Nanobody designs on ferrous iron transport protein A from Halodesulfurarchaeum

The nanobody covers a mixed patch of the target: a helix showing leucine, methionine and glutamate side chains, an acidic loop leading into it, and a second helix with a histidine, an aspartate and an arginine. Greasy spots therefore sit close to charged ones. The target is ferrous iron transport protein A (FeoA), from Halodesulfurarchaeum. All structures and binding outcomes described here are computed; none has been measured.

Target sequence: MGRKNITGKENGETRRGKRKRKRRRLNELGRKKRGRIKEIDDALREELGEMGIRSGKELVVQSKQPFNGPITITIGHSTTSLSQDHARRIYVATDDE
Starting nanobody sequence: QVQLQESGGGLVQPGGSLRLSCAASGSIRSVKRTGWYRQTPGNQRELVATISFLGRTKYADSLKGRFTISRENAENTVYLQMNSLKPEDTAIYYCKYELLGDKSDTVDYWGQGTQVTVSS

Backbone model:
């Protein structure tokens, strides 16, 4: 006893097979982590876009300088360094779990 | 609270050089772009040069490679090296910082200007 039969008669299943990706600010990613850019602060979008840094692109954090220093990212074959303040205005989706 | 102080202007003969400096004080984080503009009487300020937080530079077409913008690593000081100066370069030169605001907007700060006079 105790089965829920009210509405579950055809959940034949297809699981929603995807885990929801965690959204993070770019400055929060660790070294060698990947993320897909989801949003860029409006004020930076044009300048970053001219360097190929746009929503939908996948990046890798190549290095991070200590003491809140710059973060270097790679998109394809291009490498760009960003301050902590600029990086925190770029939002990425990760599978960090 | 950002305040800008230009220096390095003055009187110079045609063909000479000047280096302008713009020192910023206050909380200078999240710079989008810094630049130099100039103004002659009766005209609007016109672009001279900008440098973005990514280091990309832009110059007014009329400069023909005579001017170079640069900045310190901390982005608290921006420079304009002006070579091969001509009388038509005579103007008040202003520095501008464009900072990121809290709501994806930009907040602009201007210096008070420094006079450059090119005359024989």
């Amino acid at each position: 006893m105790g089965r829920k039969n009210i509405t579950g008669k055809e959940n034949g299943e297809t699981r929603r097979g995807k885990r929801k990706r965690k959204r993070r600010r770019l400055n929060e990613l660790g070294r060698k982590k990947r993320g897909r850019i989801k949003e860029i602060d409006d004020a930076l979008r044009e300048e970053l876009g001219e360097m190929g840094i746009r929503s939908g692109k996948e990046l890798v954090v190549q290095s991070k300088q200590p003491f809140n220093g710059p973060i270097t990212i790679t998109i394809g074959h291009s490498t760009t360094s960003l301050s902590q303040d600029h990086a925190r205005r770029i939002y990425v989706a990760t599978d960090d779990e | 609270q950002v305040q800008l102080q230009e220096s390095g202007g003055g009187l110079v003969q045609p063909g000479g050089s000047l280096r302008l400096s713009c020192a910023a004080s206050g909380s200078i984080r999240s710079v989008k772009r810094t630049g130099w503009y100039r103004q002659t009487p009766g005209n609007q300020r016109e672009l001279v040069a900008t440098i973005s937080f990514l280091g990309r530079t832009k110059y007014a077409d009329s400069l023909k490679g005579r001017f170079t913008i640069s900045r310190e690593n901390a982005e608290n000081t921006v420079y304009l090296q002006m070579n091969s100066l001509k009388p038509e370069d005579t103007a008040i030169y202003y520095c501008k910082y464009e900072l990121l605001g809290d709501k994806s907007d930009t907040v602009d700060y201007w210096g008070q200007g420094t006079q450059v006079t090119v005359s024989s």

Numbering simply runs along each chain as shown, not by an antibody scheme. On the target, Asp41 to Leu44 form the loop, Glu47, Leu48, Glu50 and Met51 lie on the first helix, and Asp85, His86 and Arg89 on the second. In the starting nanobody, CDR1 places Arg29 against Asp85 and Lys32 against Ala43. CDR2 sets Phe53 and Leu54 on the first helix, with Arg56 paired to Glu47 and Glu50. CDR3 lays Leu100 over Ala43, Leu44 and Arg89, while Ser104 hydrogen-bonds to Asp41. Below, "the template" is the best design so far, and each new design is compared with it.

The first design combines S52G and L54K in CDR2 with L100A in CDR3. It is strongly disfavored by the calculation, and the template stays. Leu54 packs on Glu47, Leu48 and Met51, and Leu100 on Ala43, Leu44 and Arg89; Ser52 only grazes Glu47. The variant has no reliable predicted placement. Probably the loss of greasy surface at 54 and 100 matters, though the three mutations cannot be separated.

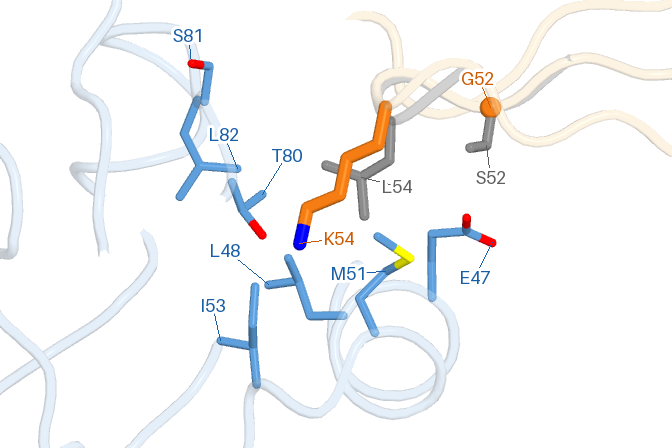
L54K and S52G near the target's Glu47, Leu48 and Met51, with the variant laid onto the earlier design's pose; old side chains are gray, new ones orange and target residues blue. Each close-up shows one of several predicted models, with close polar atoms joined by dashes; a bond that most other predictions lack is treated as absent in the text.

The next design carries R29P and S30T, neighbours in CDR1. It comes out level with the template in the prediction, and is not carried forward. Arg29 gives up its salt bridge with Asp85, and Pro29 holds nothing steadily. Thr30 now packs on Asp85 and His86, where Ser30 made only slight contact. Further away, Arg56 loses its salt bridge with Glu50. The new packing may offset what is lost.

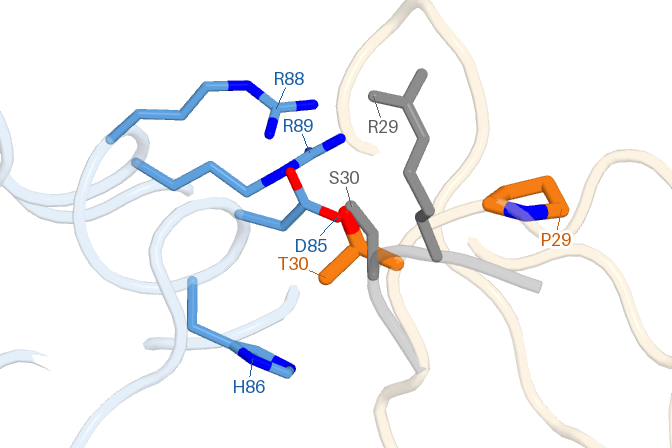
S30T and R29P beside the target's Asp85, His86, Arg88 and Arg89.

T106V is a single mutation near the end of CDR3. It comes out ahead in the prediction and becomes the template. Thr106 touches Ala43 only lightly, and so does Val106. Valine is the greasier of the two, but the contacts do not explain the gain.

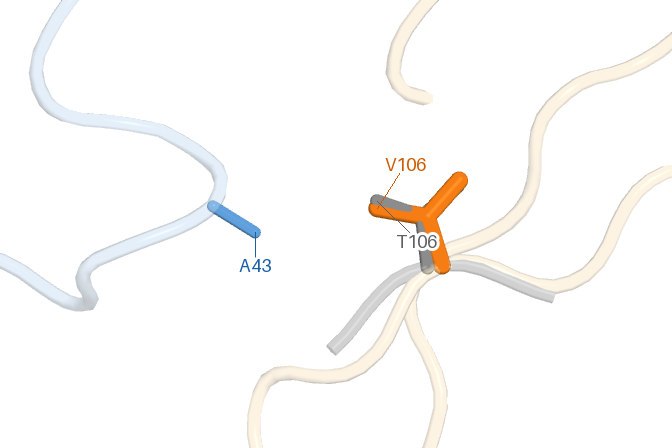
T106V beside the target's Ala43.

Another design joins S30G in CDR1 to S52G and L54F in CDR2. The calculation disfavors it, so the template is kept. Ser52 had a side-chain hydrogen bond to Glu47, which glycine cannot make. Phe54 still packs on Glu47 and Met51 but no longer on Leu48, and its backbone bonds to Glu47. Lys32 and Ser104 also lose their hydrogen bonds to the Ala43 backbone and to Asp41. New contacts form elsewhere, so the balance is hard to assign to any one mutation.

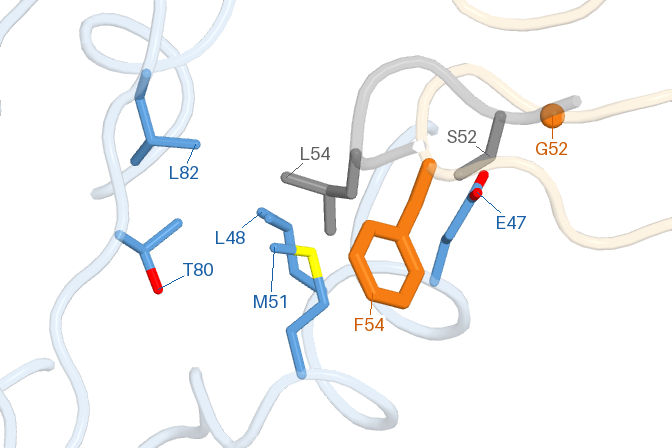
L54F and S52G near the target's Glu47, Leu48, Met51, Thr80 and Leu82.

K32Y in CDR1 and L54Y in CDR2 are tried together. This pair falls far behind in the prediction, and the template stays. Tyr32 packs on Ala43 and Leu44 but lacks the lysine's hydrogen bond to the Ala43 backbone. Tyr54 reaches more of the target than Leu54 did, adding Leu82 and a hydrogen bond to His86. Meanwhile Phe53 comes off Leu44 and Glu47, and Ser52 off Glu47. Perhaps the bulkier rings disturb their neighbours.

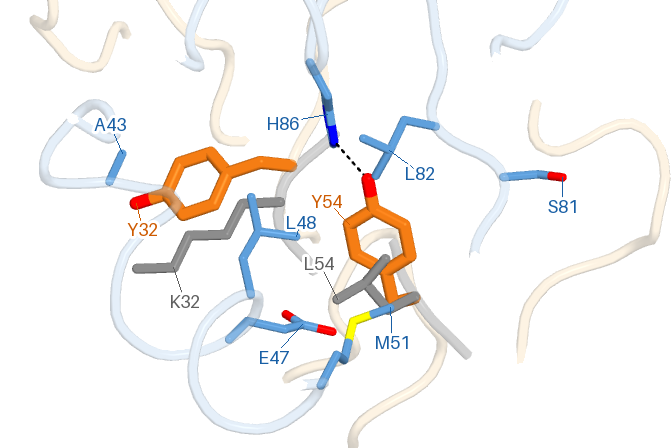
L54Y and K32Y near the target's Ala43, Glu47, Leu48, Met51, Leu82 and His86.

The next design has R29S in CDR1, S52N in CDR2 and D105N in CDR3. It is favored by the calculation, and all three mutations enter the template. Arg29 was only grazing Asp85 by now, and Ser29 has no steady contact; position 105 touches nothing before or after. Asn52 keeps packing on Glu47 but drops the serine's hydrogen bond. Nearby, Lys32 gains a salt bridge with Glu47, and Lys58 one with Glu50. These new charge pairs may help, but which mutation brings them is unclear.

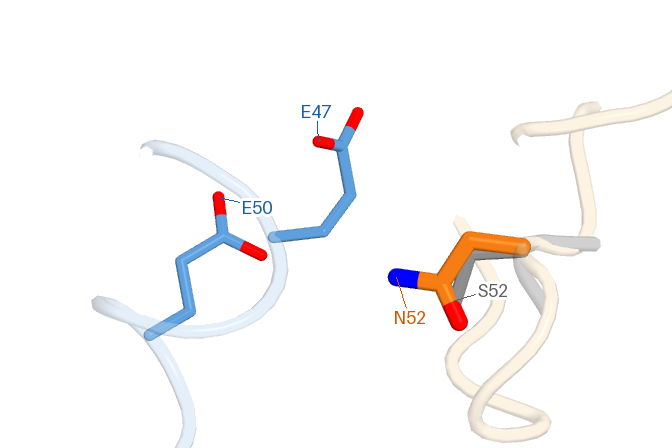
S52N near the target's Glu47 and Glu50.

L100R and S104R put two arginines into CDR3. The design is strongly disfavored by the calculation, and the template is unchanged. Leu100 packs on Leu44 and Arg89, and Ser104 hydrogen-bonds to Asp41; with the arginines, no dependable pose is predicted. A positive charge at 100 would probably be repelled by Arg89, though the share of each mutation is unknown.

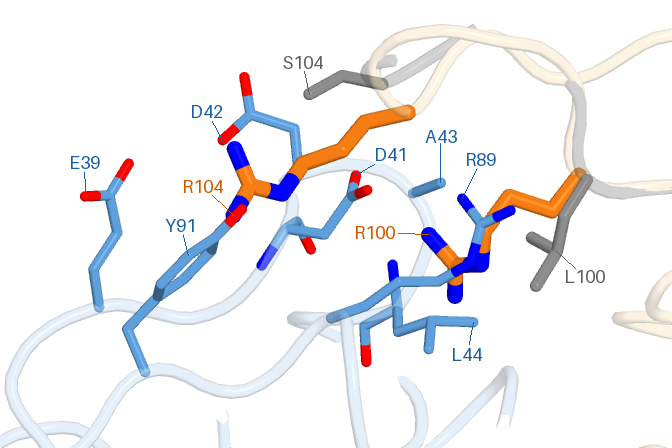
L100R and S104R near the target's Asp41, Leu44 and Arg89, with the variant laid onto the earlier design's pose.

R56K in CDR2 is combined with S104R and N105M in CDR3. The result is far behind the template in the prediction, and is dropped. On paper the contacts look good: Lys56 forms a salt bridge with Glu50, which Arg56 was only brushing, and Arg104 forms one with Glu39 while packing on Asp41. Ser104's hydrogen bond to Asp41 is gone, and residue 105 still touches nothing. The contacts do not account for so large a drop.

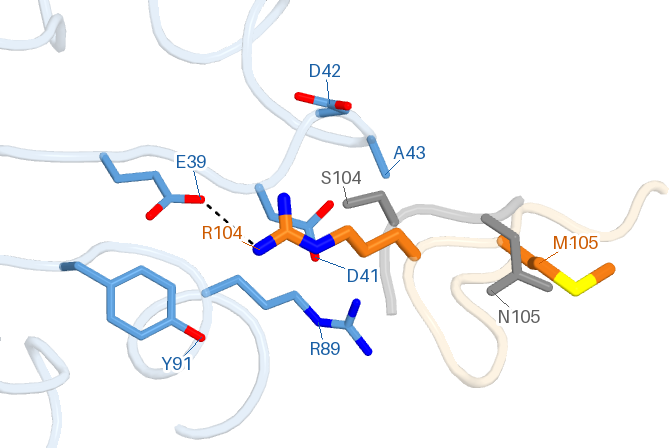
S104R and N105M near the target's Glu39, Asp41, Asp42 and Arg89.

N52R in CDR2 comes with G101Y in CDR3. Together they are strongly disfavored by the calculation, and the template stays. Arg52 does form a salt bridge with Glu47, but Lys32 loses its own with the same residue. Gly101 had a backbone hydrogen bond to Arg89, and Tyr101 has no steady contact. The new charge pair may thus largely replace an old one, while a CDR3 anchor disappears.

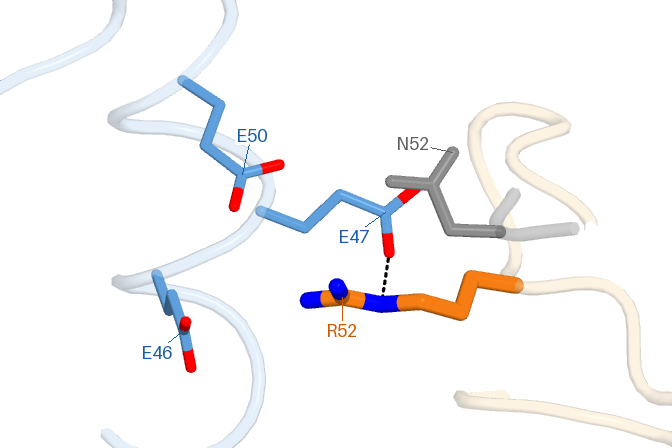
N52R near the target's Glu46, Glu47 and Glu50.

L54F is now tested alone in CDR2. It comes out far behind in the prediction, and Leu54 is kept. Leu54 packs on Leu48 and Met51; Phe54 touches both and also Ile53, Thr80 and Leu82. Since more contact goes with a much poorer result, the larger ring may simply fit this spot badly.

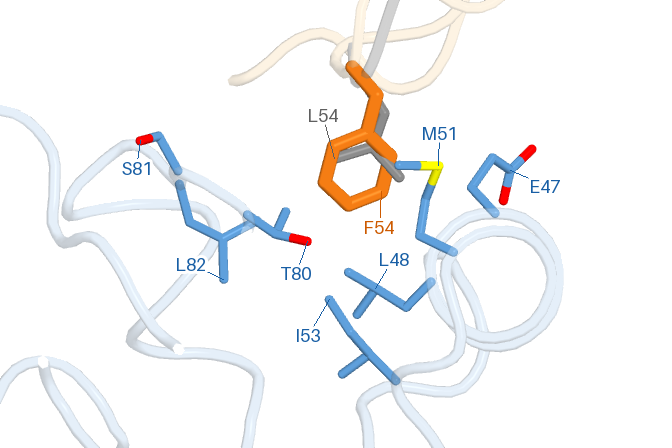
L54F near the target's Leu48, Met51, Ile53, Thr80 and Leu82.

R33F in CDR1, L54A in CDR2 and L100Q in CDR3 make up the next design. The calculation strongly disfavors it, and the template remains. Arg33 only brushes Glu47, whereas Leu54 packs on Leu48 and Met51 and Leu100 on Leu44 and Arg89. The model finds no trustworthy pose for the variant. Alanine is smaller and glutamine more polar than leucine, which probably weakens the greasy contact, but the effects are not isolated.

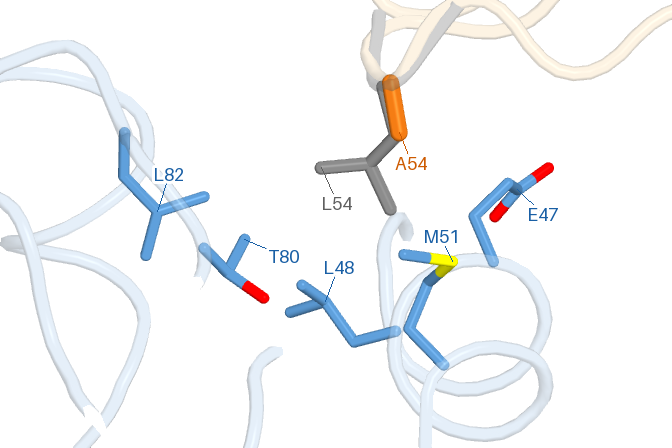
L54A near the target's Glu47, Leu48 and Met51, with the variant laid onto the earlier design's pose.

I28T in CDR1 and L99M in CDR3 are made together. The pair comes out ahead in the prediction and joins the template. Neither position touches the target, before or after. Nearby, Ser29 gains a backbone hydrogen bond to Ser83 and a side-chain one to Asp85, Lys32 packs on Leu44, and Ser30 gives up its bond to Asp85. Any benefit is therefore probably indirect, and cannot be credited to either mutation.

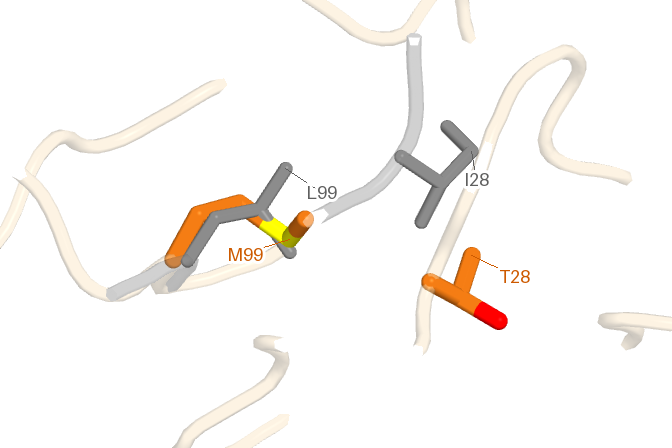
I28T and L99M, with the old binder laid onto the new pose; no target residue is close enough to be drawn.

S29Y in CDR1 is paired with L100I in CDR3. The design lands far behind in the prediction, and the template holds. Tyr29 merely grazes Ser83, losing both of the serine's hydrogen bonds. The whole pose shifts: Ile100 leaves Leu44 and Arg89 for Glu47, Met51 and His86, Arg56 no longer packs on Glu50, and Gly101 loses its backbone bond to Arg89. The bulk of tyrosine may contribute, but either mutation could be responsible.

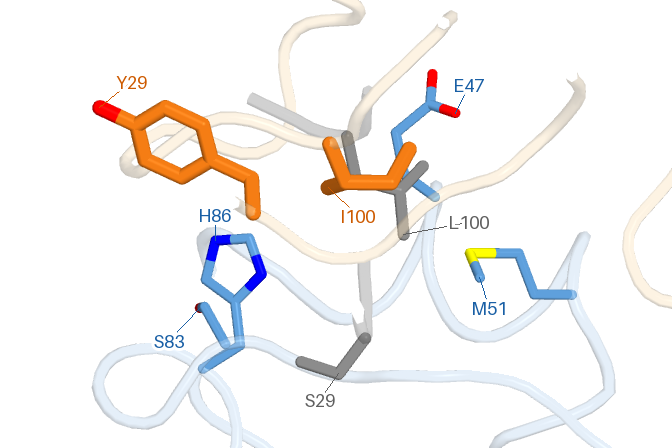
L100I and S29Y near the target's Glu47, Met51, Ser83 and His86, with the old binder laid onto the new pose.

F53T and L54V in CDR2 are joined by S104I in CDR3. This trio is strongly disfavored by the calculation, and the template is kept. Phe53 covers Leu44, Glu47, Leu48 and His86, Leu54 packs beside it, and Ser104 hydrogen-bonds to Asp41. No pose can be relied on for the variant. Threonine and valine are smaller than the residues they replace, so lost greasy cover is a likely factor.

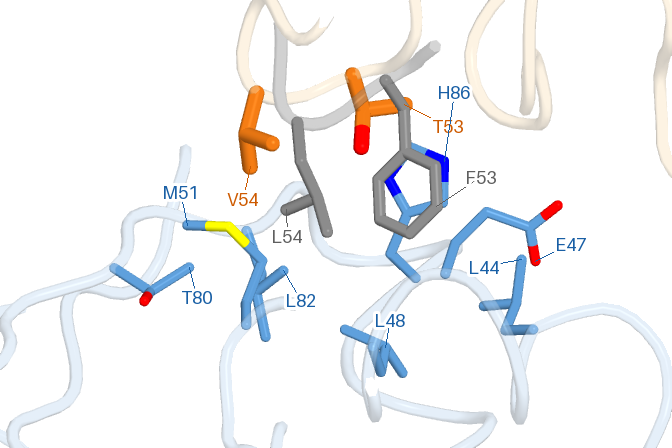
F53T and L54V near the target's Leu44, Glu47, Leu48, Met51 and His86, with the variant laid onto the earlier design's pose.

R56Y is a lone mutation in CDR2. It comes out behind in the prediction, so Arg56 stays. The arginine packs on Glu50, with a salt bridge to its side chain and a hydrogen bond to its backbone. Tyr56 packs on Glu50 and Met51 but makes neither polar contact. Tyrosine has no positive charge to offer the glutamate, which probably explains the loss.

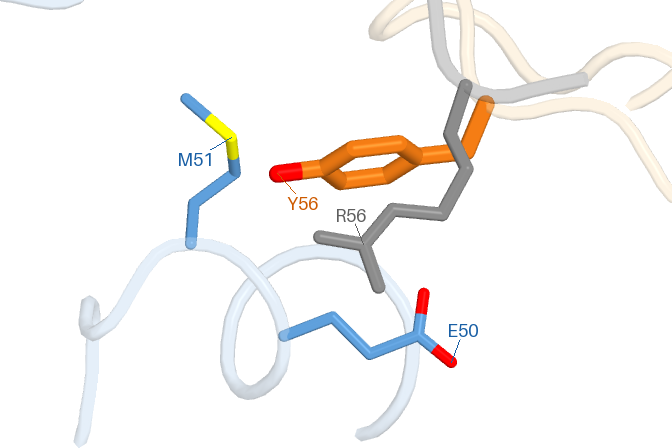
R56Y near the target's Glu50 and Met51.

L100R, K103R and S104F all fall in CDR3. The combination is far behind in the prediction, and the template is unchanged. Leu100 packs on Leu44 and Arg89, the backbone of Lys103 hydrogen-bonds to Arg89, and Ser104 bonds to Asp41. The variant gets no confident placement. Arginine at 100 again brings like charge towards Arg89, a plausible but not isolated cause.

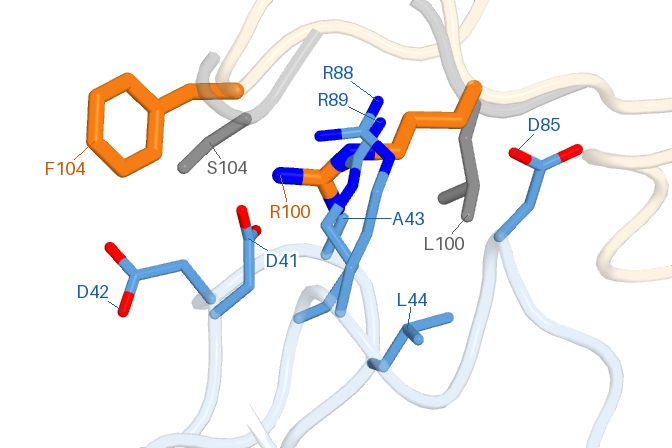
L100R and S104F near the target's Asp41, Leu44, Asp85 and Arg89, with the variant laid onto the earlier design's pose.

L100Y changes CDR3 at one position. It is strongly disfavored by the calculation, and Leu100 is retained. Tyr100 keeps the contacts with Leu44 and Arg89, adds Ala43 and His86, and hydrogen-bonds to the Ala43 backbone, while Lys32 comes off Leu44. The extra contacts do not pay; the larger, more polar side chain may suit this spot less well than leucine.

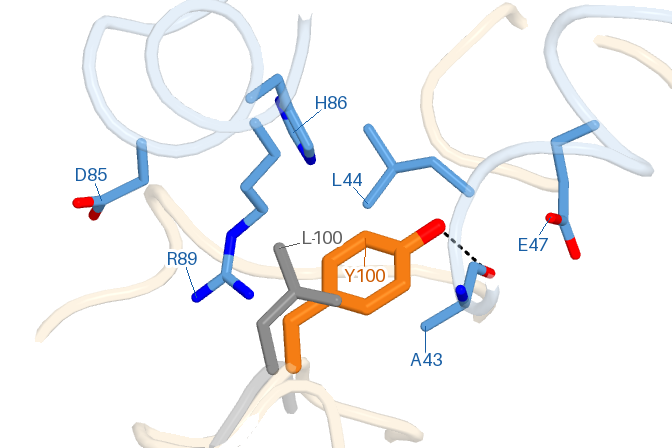
L100Y near the target's Ala43, Leu44, His86 and Arg89.

The best design overall is the template as it now stands, carrying I28T, R29S, S52N, L99M, D105N and T106V. It is predicted to bind far better than the starting nanobody.

Final nanobody sequence: QVQLQESGGGLVQPGGSLRLSCAASGSTSSVKRTGWYRQTPGNQRELVATINFLGRTKYADSLKGRFTISRENAENTVYLQMNSLKPEDTAIYYCKYEMLGDKSNVVDYWGQGTQVTVSS

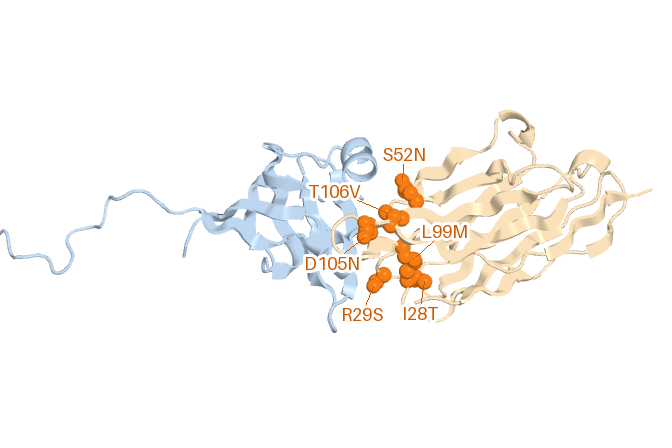
The whole final complex, with the target pale blue, the binder pale orange and the side chains that differ from the start shown as orange spheres.

For this target, the predictions favor a greasy core ringed by well-placed polar contacts. Leucine is the choice at 54, over Leu48 and Met51, and at 100, against Leu44 and Arg89. Phenylalanine at 54 and tyrosine at 100 each fail alone, and every other replacement tried there sits in a losing combination. Phe53 covers the same greasy area, though its only replacement, threonine, came with other mutations.

Around that core, the target's glutamates call for positive charge. Arg56 serves Glu50, and tyrosine there is clearly worse; lysine appears only in a losing combination. Lys32 pairs with Glu47 in the final design, and its one replacement was also tested in company. Small residues look best at 29, where serine bonds to Asp85, and at 104, where serine bonds to Asp41, although no single mutation proves either. Gly101 is worth keeping for its backbone bond to Arg89, with the same caution.

It is best to avoid arginine at 100, near Arg89, and bulk added merely to gain contacts: several designs that touch more of the target are predicted to bind much worse. Positions with little or no contact still deserve attention, since T106V helps alone, and I28T with L99M helps as a pair, for reasons the contacts do not show.